Reshaping a minibinder against a Capnocytophaga amidase

The target was an N-acetylmuramoyl-L-alanine amidase from Capnocytophaga, or possibly one domain of it. Its site combined the edge of a β-sheet with a neighboring helix. A 74-residue minibinder paired its second strand with that edge and laid its first helix against the target's helix.

Target sequence: MKFLHYIFLGVLCALPMLGQSQKKPVFKVVLDAGHGGKDPGKVVNKNIYEKDVVLKIVLLVGKKLEAHPDIKVIYTRKTDELIDLYERGAIANRNKADVFVSVHCNAHETQVDGA

Starting binder: QEEREVAIDFYFNPDGKFPDDEDFSPELRKAMRIMVEVAKEVARELGVPLKVEIEFDRDGDIPIIDLIVILDLP

Computed backbone of the complex, before any changes:
Amino acid sequence: MKFLHYIFLGVLCALPMLGQSQKKPVFKVVLDAGHGGKDPGKVVNKNIYEKDVVLKIVLLVGKKLEAHPDIKVIYTRKTDELIDLYERGAIANRNKADVFVSVHCNAHETQVDGA
Amino acid sequence: QEEREVAIDFYFNPDGKFPDDEDFSPELRKAMRIMVEVAKEVARELGVPLKVEIEFDRDGDIPIIDLIVILDLP
């Protein structure tokens, strides 16, 4: 005697929905470390250039912000490179940033026109 | 347009407290606090006194924060 077992096919619409839903869009921050590459910015102390100080600040800030799942960080640069001024703004627009943060050092004089 | 100077009070607040401003989302306030604390940490590592100024401009489609670290060189 042989038994042939037939498994019926049920319509299964169940989805594993545990922890997959996001409630709202993430908050997008563009971090912009000024200068870079052949543009060192101001000399801060002997062999310390503005481009390096602001990059260190941006990377540390970004790391701390990225620990928060509701925040997305976008960098204009993460290395010693010079990003054109128009490209810095374009990055913010393309990514639909919620805020653009420009980081600079100033040892002395005020800047004309920001942004 | 004439409110571009609002964020300066935040820098020069001698109490060091962030304002409880309705215009700042919880995420933005957290980001600003982190930025100030990191800037102070970096200046301490460099051995240079500093002040931090934040300028806030809401005129455009995307708010702009200028984080200005002022190094007080001897």

All structures and binding effects described here were computed, and none was observed in an experiment.

The first mutant, A31P/L46F, altered the binder's helix, where Ala31 touched target Leu65 and Leu46 touched target Val53. It was predicted to weaken binding. Phe46 reached further along the target helix, but Pro31 traded Leu65 for target Phe27. Proline lacks a backbone amide hydrogen and may have distorted the binder's helix.

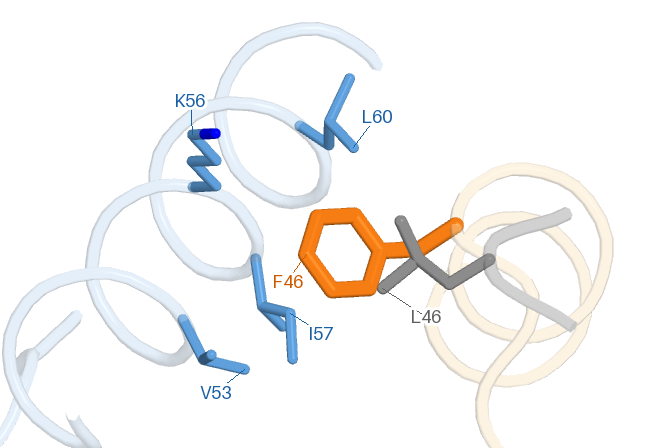
L46F beside target Val53, Lys56, Ile57 and Leu60 (blue), with the old side chain (gray) overlaid on the pose of the new one (orange). Only one of the repeated predictions is pictured each time, with dashes for its possible hydrogen bonds; the discussion ignores those that don't recur across predictions.

In the starting design, Glu45 formed a salt bridge with target Lys56, and Ile62 nestled against target Ala92, Asn93, Ala97 and Val99. Swapping both, as E45A/I62Y, was predicted to impair binding. The bridge vanished, and Tyr62 lay against target Ala92 and Phe100. Either the lost charge or the added bulk could have been responsible.

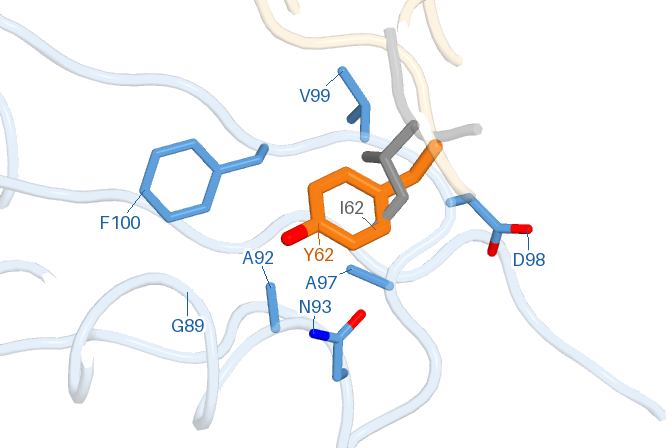
I62Y near target Ala92, Val99 and Phe100.

E27I/I68N replaced a glutamate touching target Phe27 and Ile71, close to the like-charged Asp70, and an isoleucine grazing target His104 and Asn106. Predicted binding hardly changed. Ile27 removed the charge conflict and Asn68 hydrogen-bonded to Asn106, but neither gain showed in the outcome, and the starting design was kept.

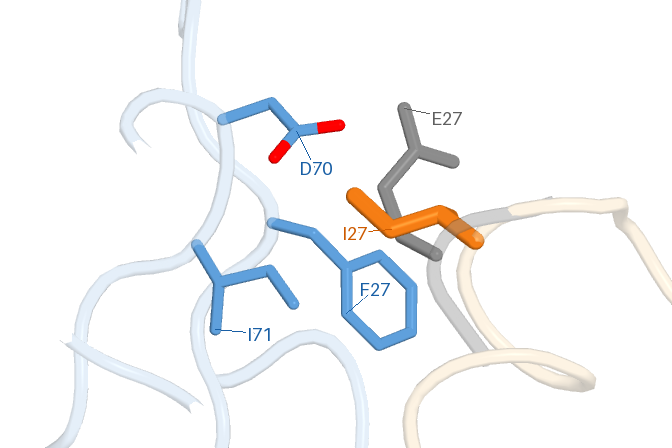
E27I beside target Phe27, Asp70 and Ile71.

E27K/L71R changed the same glutamate along with Leu71, which touched target Val44 and paired its backbone with target Asn106. Binding was predicted to weaken. Although Lys27 formed a salt bridge with target Asp70, Arg71 kept only a hydrogen bond to the Val44 backbone, suggesting that the strand's end had loosened.

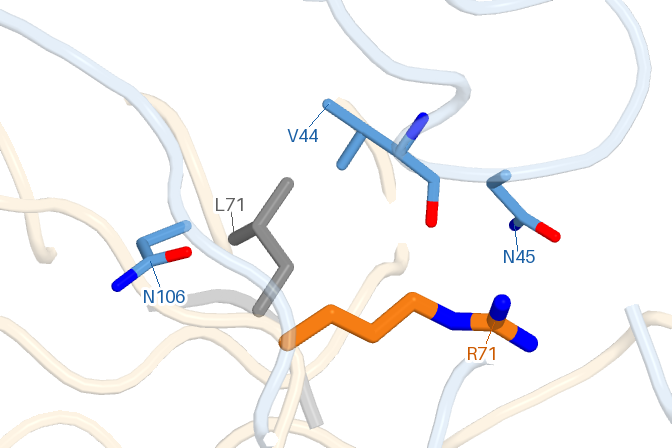
L71R near target Val44, Asn45 and Asn106, with the old binder overlaid on the new pose.

A31E/E45H revisited the alanine against target Leu65 and the glutamate bridging to target Lys56. This pair was predicted to impair binding. Glu31 reached target Val29 as well, while His45 found no lasting partner. Placing a charge among nonpolar residues and losing the bridge were both plausible costs.

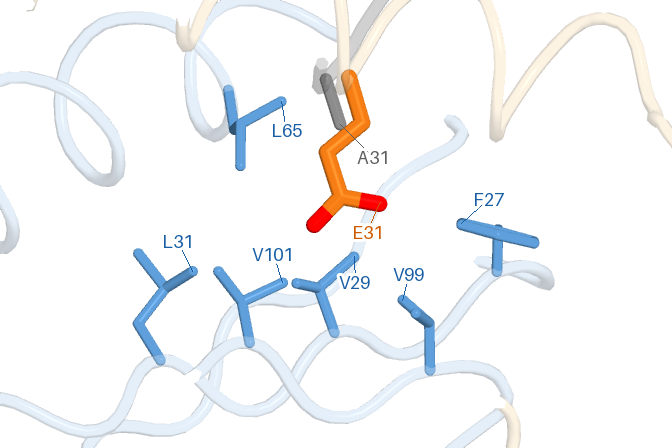
A31E among target Phe27, Val29 and Leu65.

In the binder's loops, V48I/L73F replaced a valine without a stable contact and a leucine resting on target Val44. The mutant was predicted to bind much as before and was set aside. Phe73 met target Val44 and Asn45, which Ile48 only brushed, so these positions may have been too peripheral to matter.

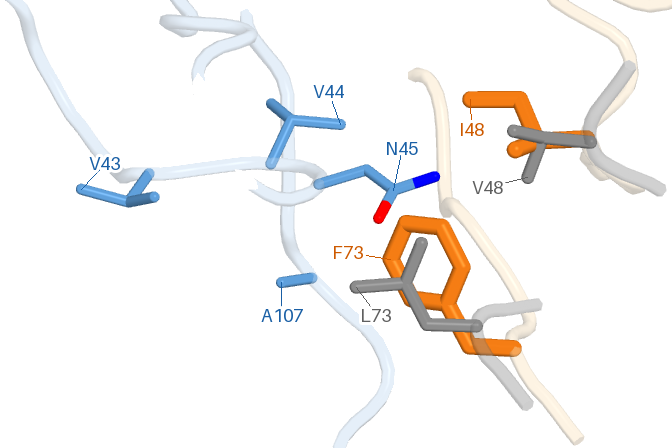
V48I/L73F near target Val44 and Asn45.

I65A/L71F shrank a strand residue touching target Val99 and Val101 and enlarged the one on target Val44. Predicted binding stayed level, and neither swap was kept. Ala65 lost Val99, whereas Phe71 added target Cys105 and backbone pairing with target His108. The effects may have canceled, or the preserved strand pairing may have mattered most.

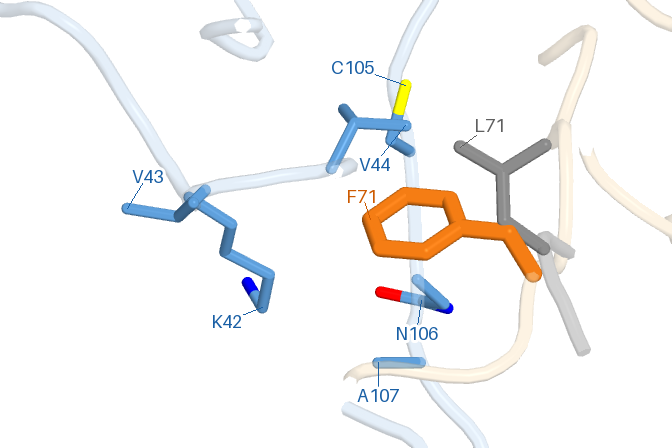
L71F beside target Val44, Cys105 and Asn106.

E27K/E45K reversed the charges facing target Asp70 and Lys56, and was predicted to weaken binding. Lys27 touched Asp70 without forming a salt bridge, and Lys45 had no steady partner. Facing Lys56 with another positive charge probably removed a useful attraction.

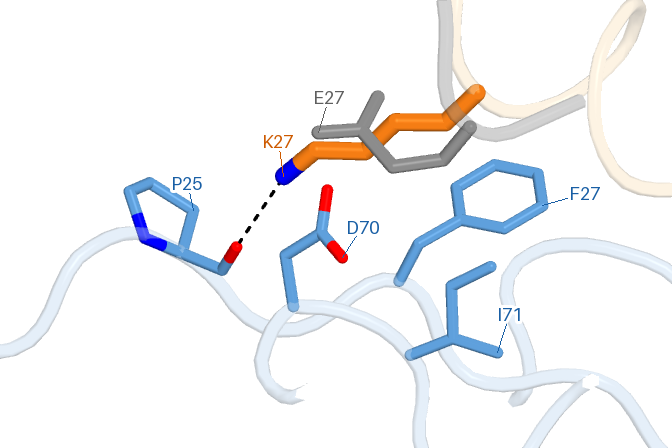
E27K near target Phe27 and Asp70.

A31I/L67F enlarged the helix residue on target Leu65 and the strand residue on target Val103. It was predicted to improve binding and became the best design so far. Ile31 spanned target Phe27, Val29 and Leu65, while Phe67 retained Val103 and backbone pairing with target Ser102 and His104. Binder Leu71 also gained target Cys105 and His108. Fuller hydrophobic packing likely helped, though neither swap was tested alone.

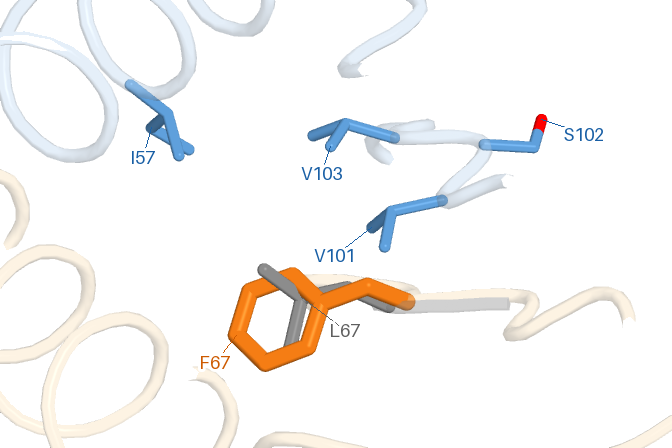
L67F beside target Ile57, Val101 and Val103.

On this new background, V69Y/D72V replaced a valine touching target Ile57 and an aspartate skimming target His108. There was little predicted effect on binding, and the pair was dropped. Tyr69 added target Cys105, but binder Phe67 lost target Val103, perhaps an even trade.

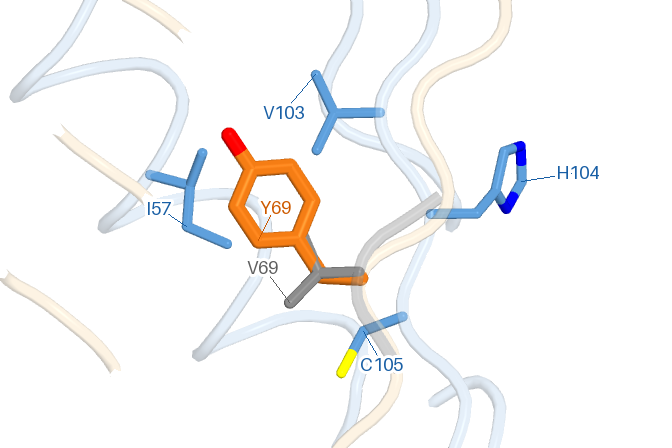
V69Y near target Ile57, Val103 and Cys105.

S25T/I62W changed a loop serine grazing target Phe27 and the isoleucine against target Ala92, Asn93, Ala97 and Val99. The prediction was for weaker binding. Thr25 remained marginal, while Trp62 exchanged Ala97 and Val99 for target Gly89 and Phe100. Like tyrosine, it may have been too large to sit against Val99.

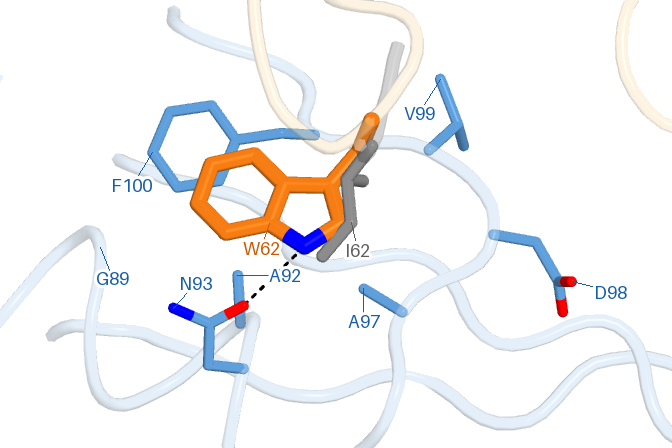
I62W among target Gly89, Ala92, Asn93 and Phe100.

D57R/P63I replaced an aspartate with no lasting target contact and a proline whose backbone paired with target Phe100. The mutant was predicted to strengthen binding, and both swaps were carried forward. Arg57 stayed unengaged, but Ile63 added backbone pairing with target Asp98. Supplying the amide hydrogen that proline lacks plausibly extended the shared sheet, although a contribution from Arg57 could not be excluded.

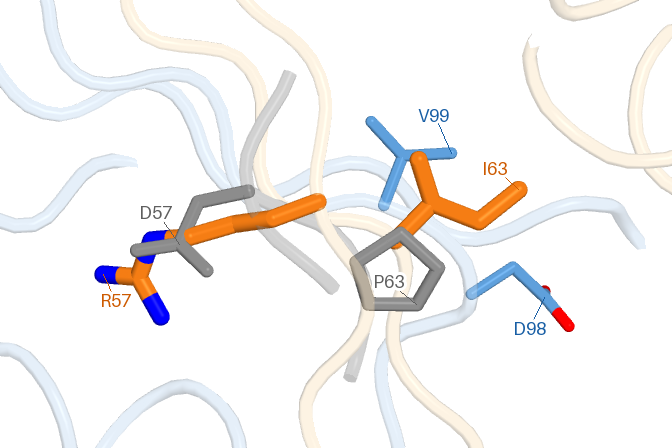
D57R/P63I, with target Asp98 and Val99.

E27D/L71R shortened the glutamate on target Phe27 and Ile71 and replaced the leucine that now touched target Val44 and Cys105 and paired with Asn106 and His108. It was predicted to impair binding. Asp27 kept only Phe27, and Arg71 only Val44. Arginine again appeared to unzip the strand's end.

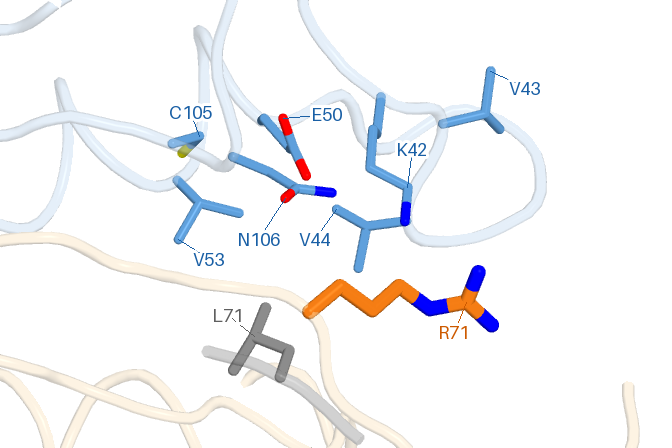
L71R beside target Val44, Cys105 and Asn106.

Binder Ile62 now rested on target Val99 alone, and Phe67 on target Val103. I62L/F67H was predicted to weaken binding. Leu62 added target Ala97 and Asp98, but the binder shifted, and both His67 and Val69 lost their backbone pairing with the target. The more polar histidine probably anchored the strand poorly.

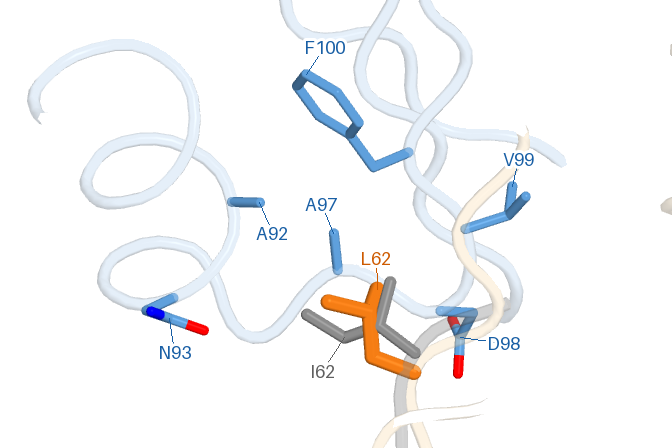
I62L near target Ala97, Asp98 and Val99.

K30L/L73V replaced a lysine hydrogen-bonded to target His68 and a leucine touching target Val44 and Ala107. Predicted binding was essentially unchanged, so the best design so far stood. Leu30 still touched His68 and Val73 still touched Val44, suggesting that the hydrogen bond and the Ala107 contact were dispensable.

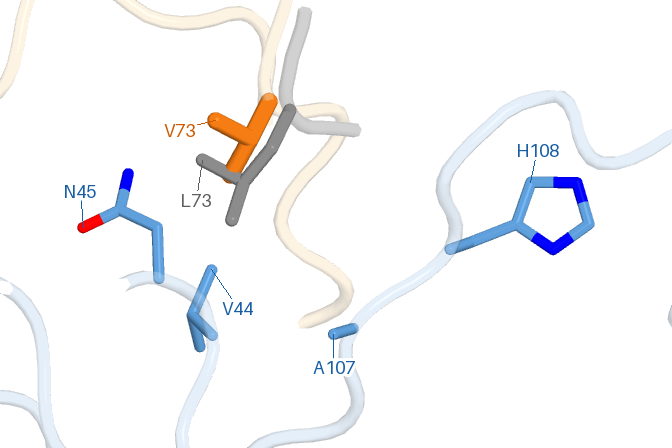
L73V beside target Val44 and Ala107.

V38Q/D66L changed a helix valine against target Ile57, Leu60, Val61 and Lys64, and a strand aspartate that scarcely reached target Ser102. Predicted to improve binding, it became the best design so far. Gln38 kept all but Ile57, Leu66 settled onto target Ser102 and His104, and binder Lys30 gained a salt bridge to target Asp70. These gains may have outweighed losses elsewhere, including the pairing with target His108, but the swaps could not be credited separately.

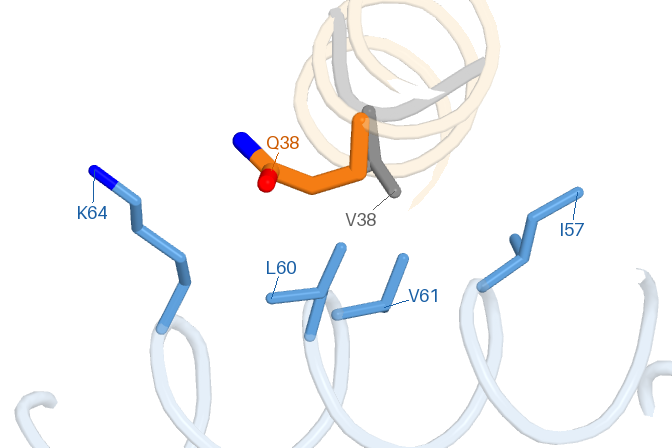
V38Q among target Ile57, Leu60, Val61 and Lys64.

E27S/I62L altered the glutamate on target Phe27, near Asp70, and the isoleucine on target Val99. Binding was predicted to hold steady, and the swaps were not adopted. Ser27 kept Phe27, while Leu62 touched target Ala97, Val99 and Phe100. This apparent tolerance of leucine pointed to histidine as the problem in I62L/F67H.

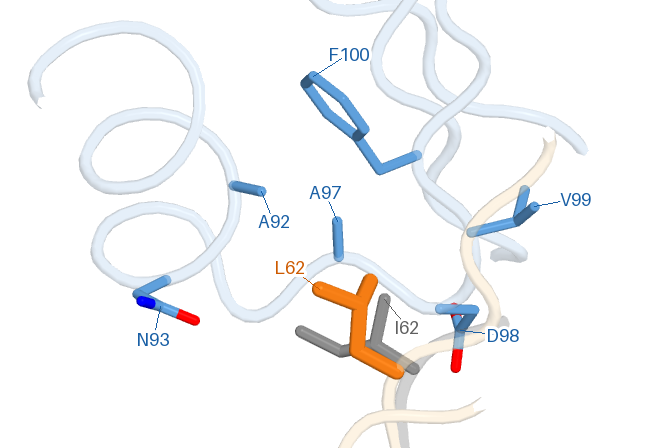
I62L beside target Ala97, Val99 and Phe100.

L28Y/F67Y put tyrosines in place of the residues touching target Val99 and Val103, respectively. It was predicted to weaken binding greatly. Tyr28 still met Val99, but Tyr67 lost Val103 and its backbone pairing with target Ser102 and His104. A hydroxyl may have been hard to bury there, though crowding by Tyr28 could also have contributed.

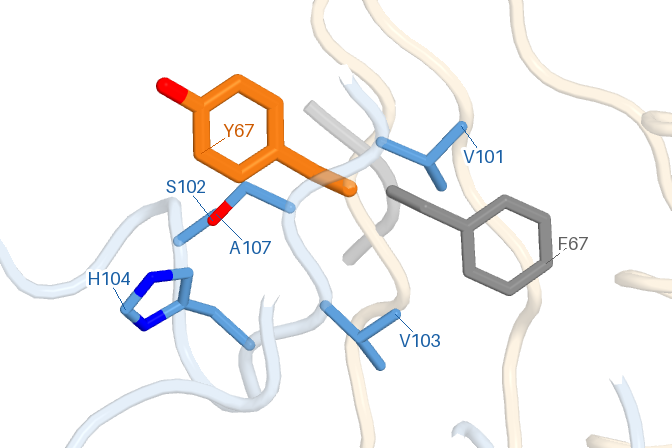
F67Y near target Ser102, Val103 and His104.

The best design overall carried A31I/V38Q/D57R/P63I/D66L/L67F and was predicted to bind far more strongly than the start, with a confidently modelled interface.

Final binder: QEEREVAIDFYFNPDGKFPDDEDFSPELRKIMRIMVEQAKEVARELGVPLKVEIEFRRDGDIIIILFIVILDLP

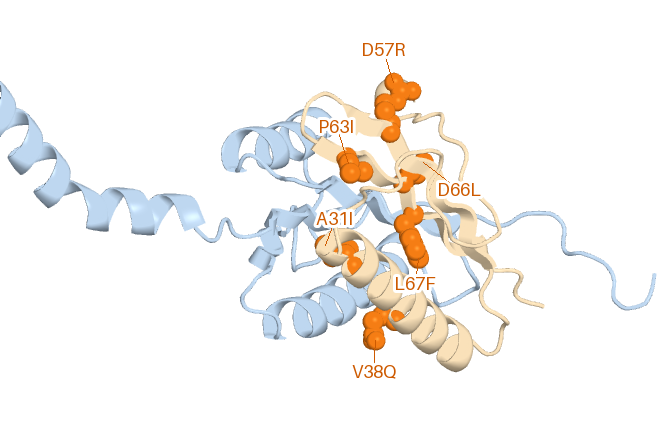
The final complex, with the target pale blue, the binder pale orange and side chains that differ from the start as orange spheres.

The predictions favored a binder strand paired with the target's sheet edge from Asp98 to Asn106. Along that binder strand, they preferred a residue with a free backbone amide at 63, leucine at 66, phenylalanine at 67 against target Val103, and a nonpolar side chain at 71. Position 62 accepted isoleucine or leucine. On the binder's helix, they favored isoleucine at 31 against target Phe27, Val29 and Leu65, and glutamate at 45 opposite target Lys56, with glutamine accommodated at 38.

Weaker predicted binding accompanied proline or glutamate at binder position 31, loss of the acid at 45, large aromatics at 62, polar rings at 67 and arginine at 71. Because swaps always came in pairs, each preference remained an inference, best supported where it recurred across mutants.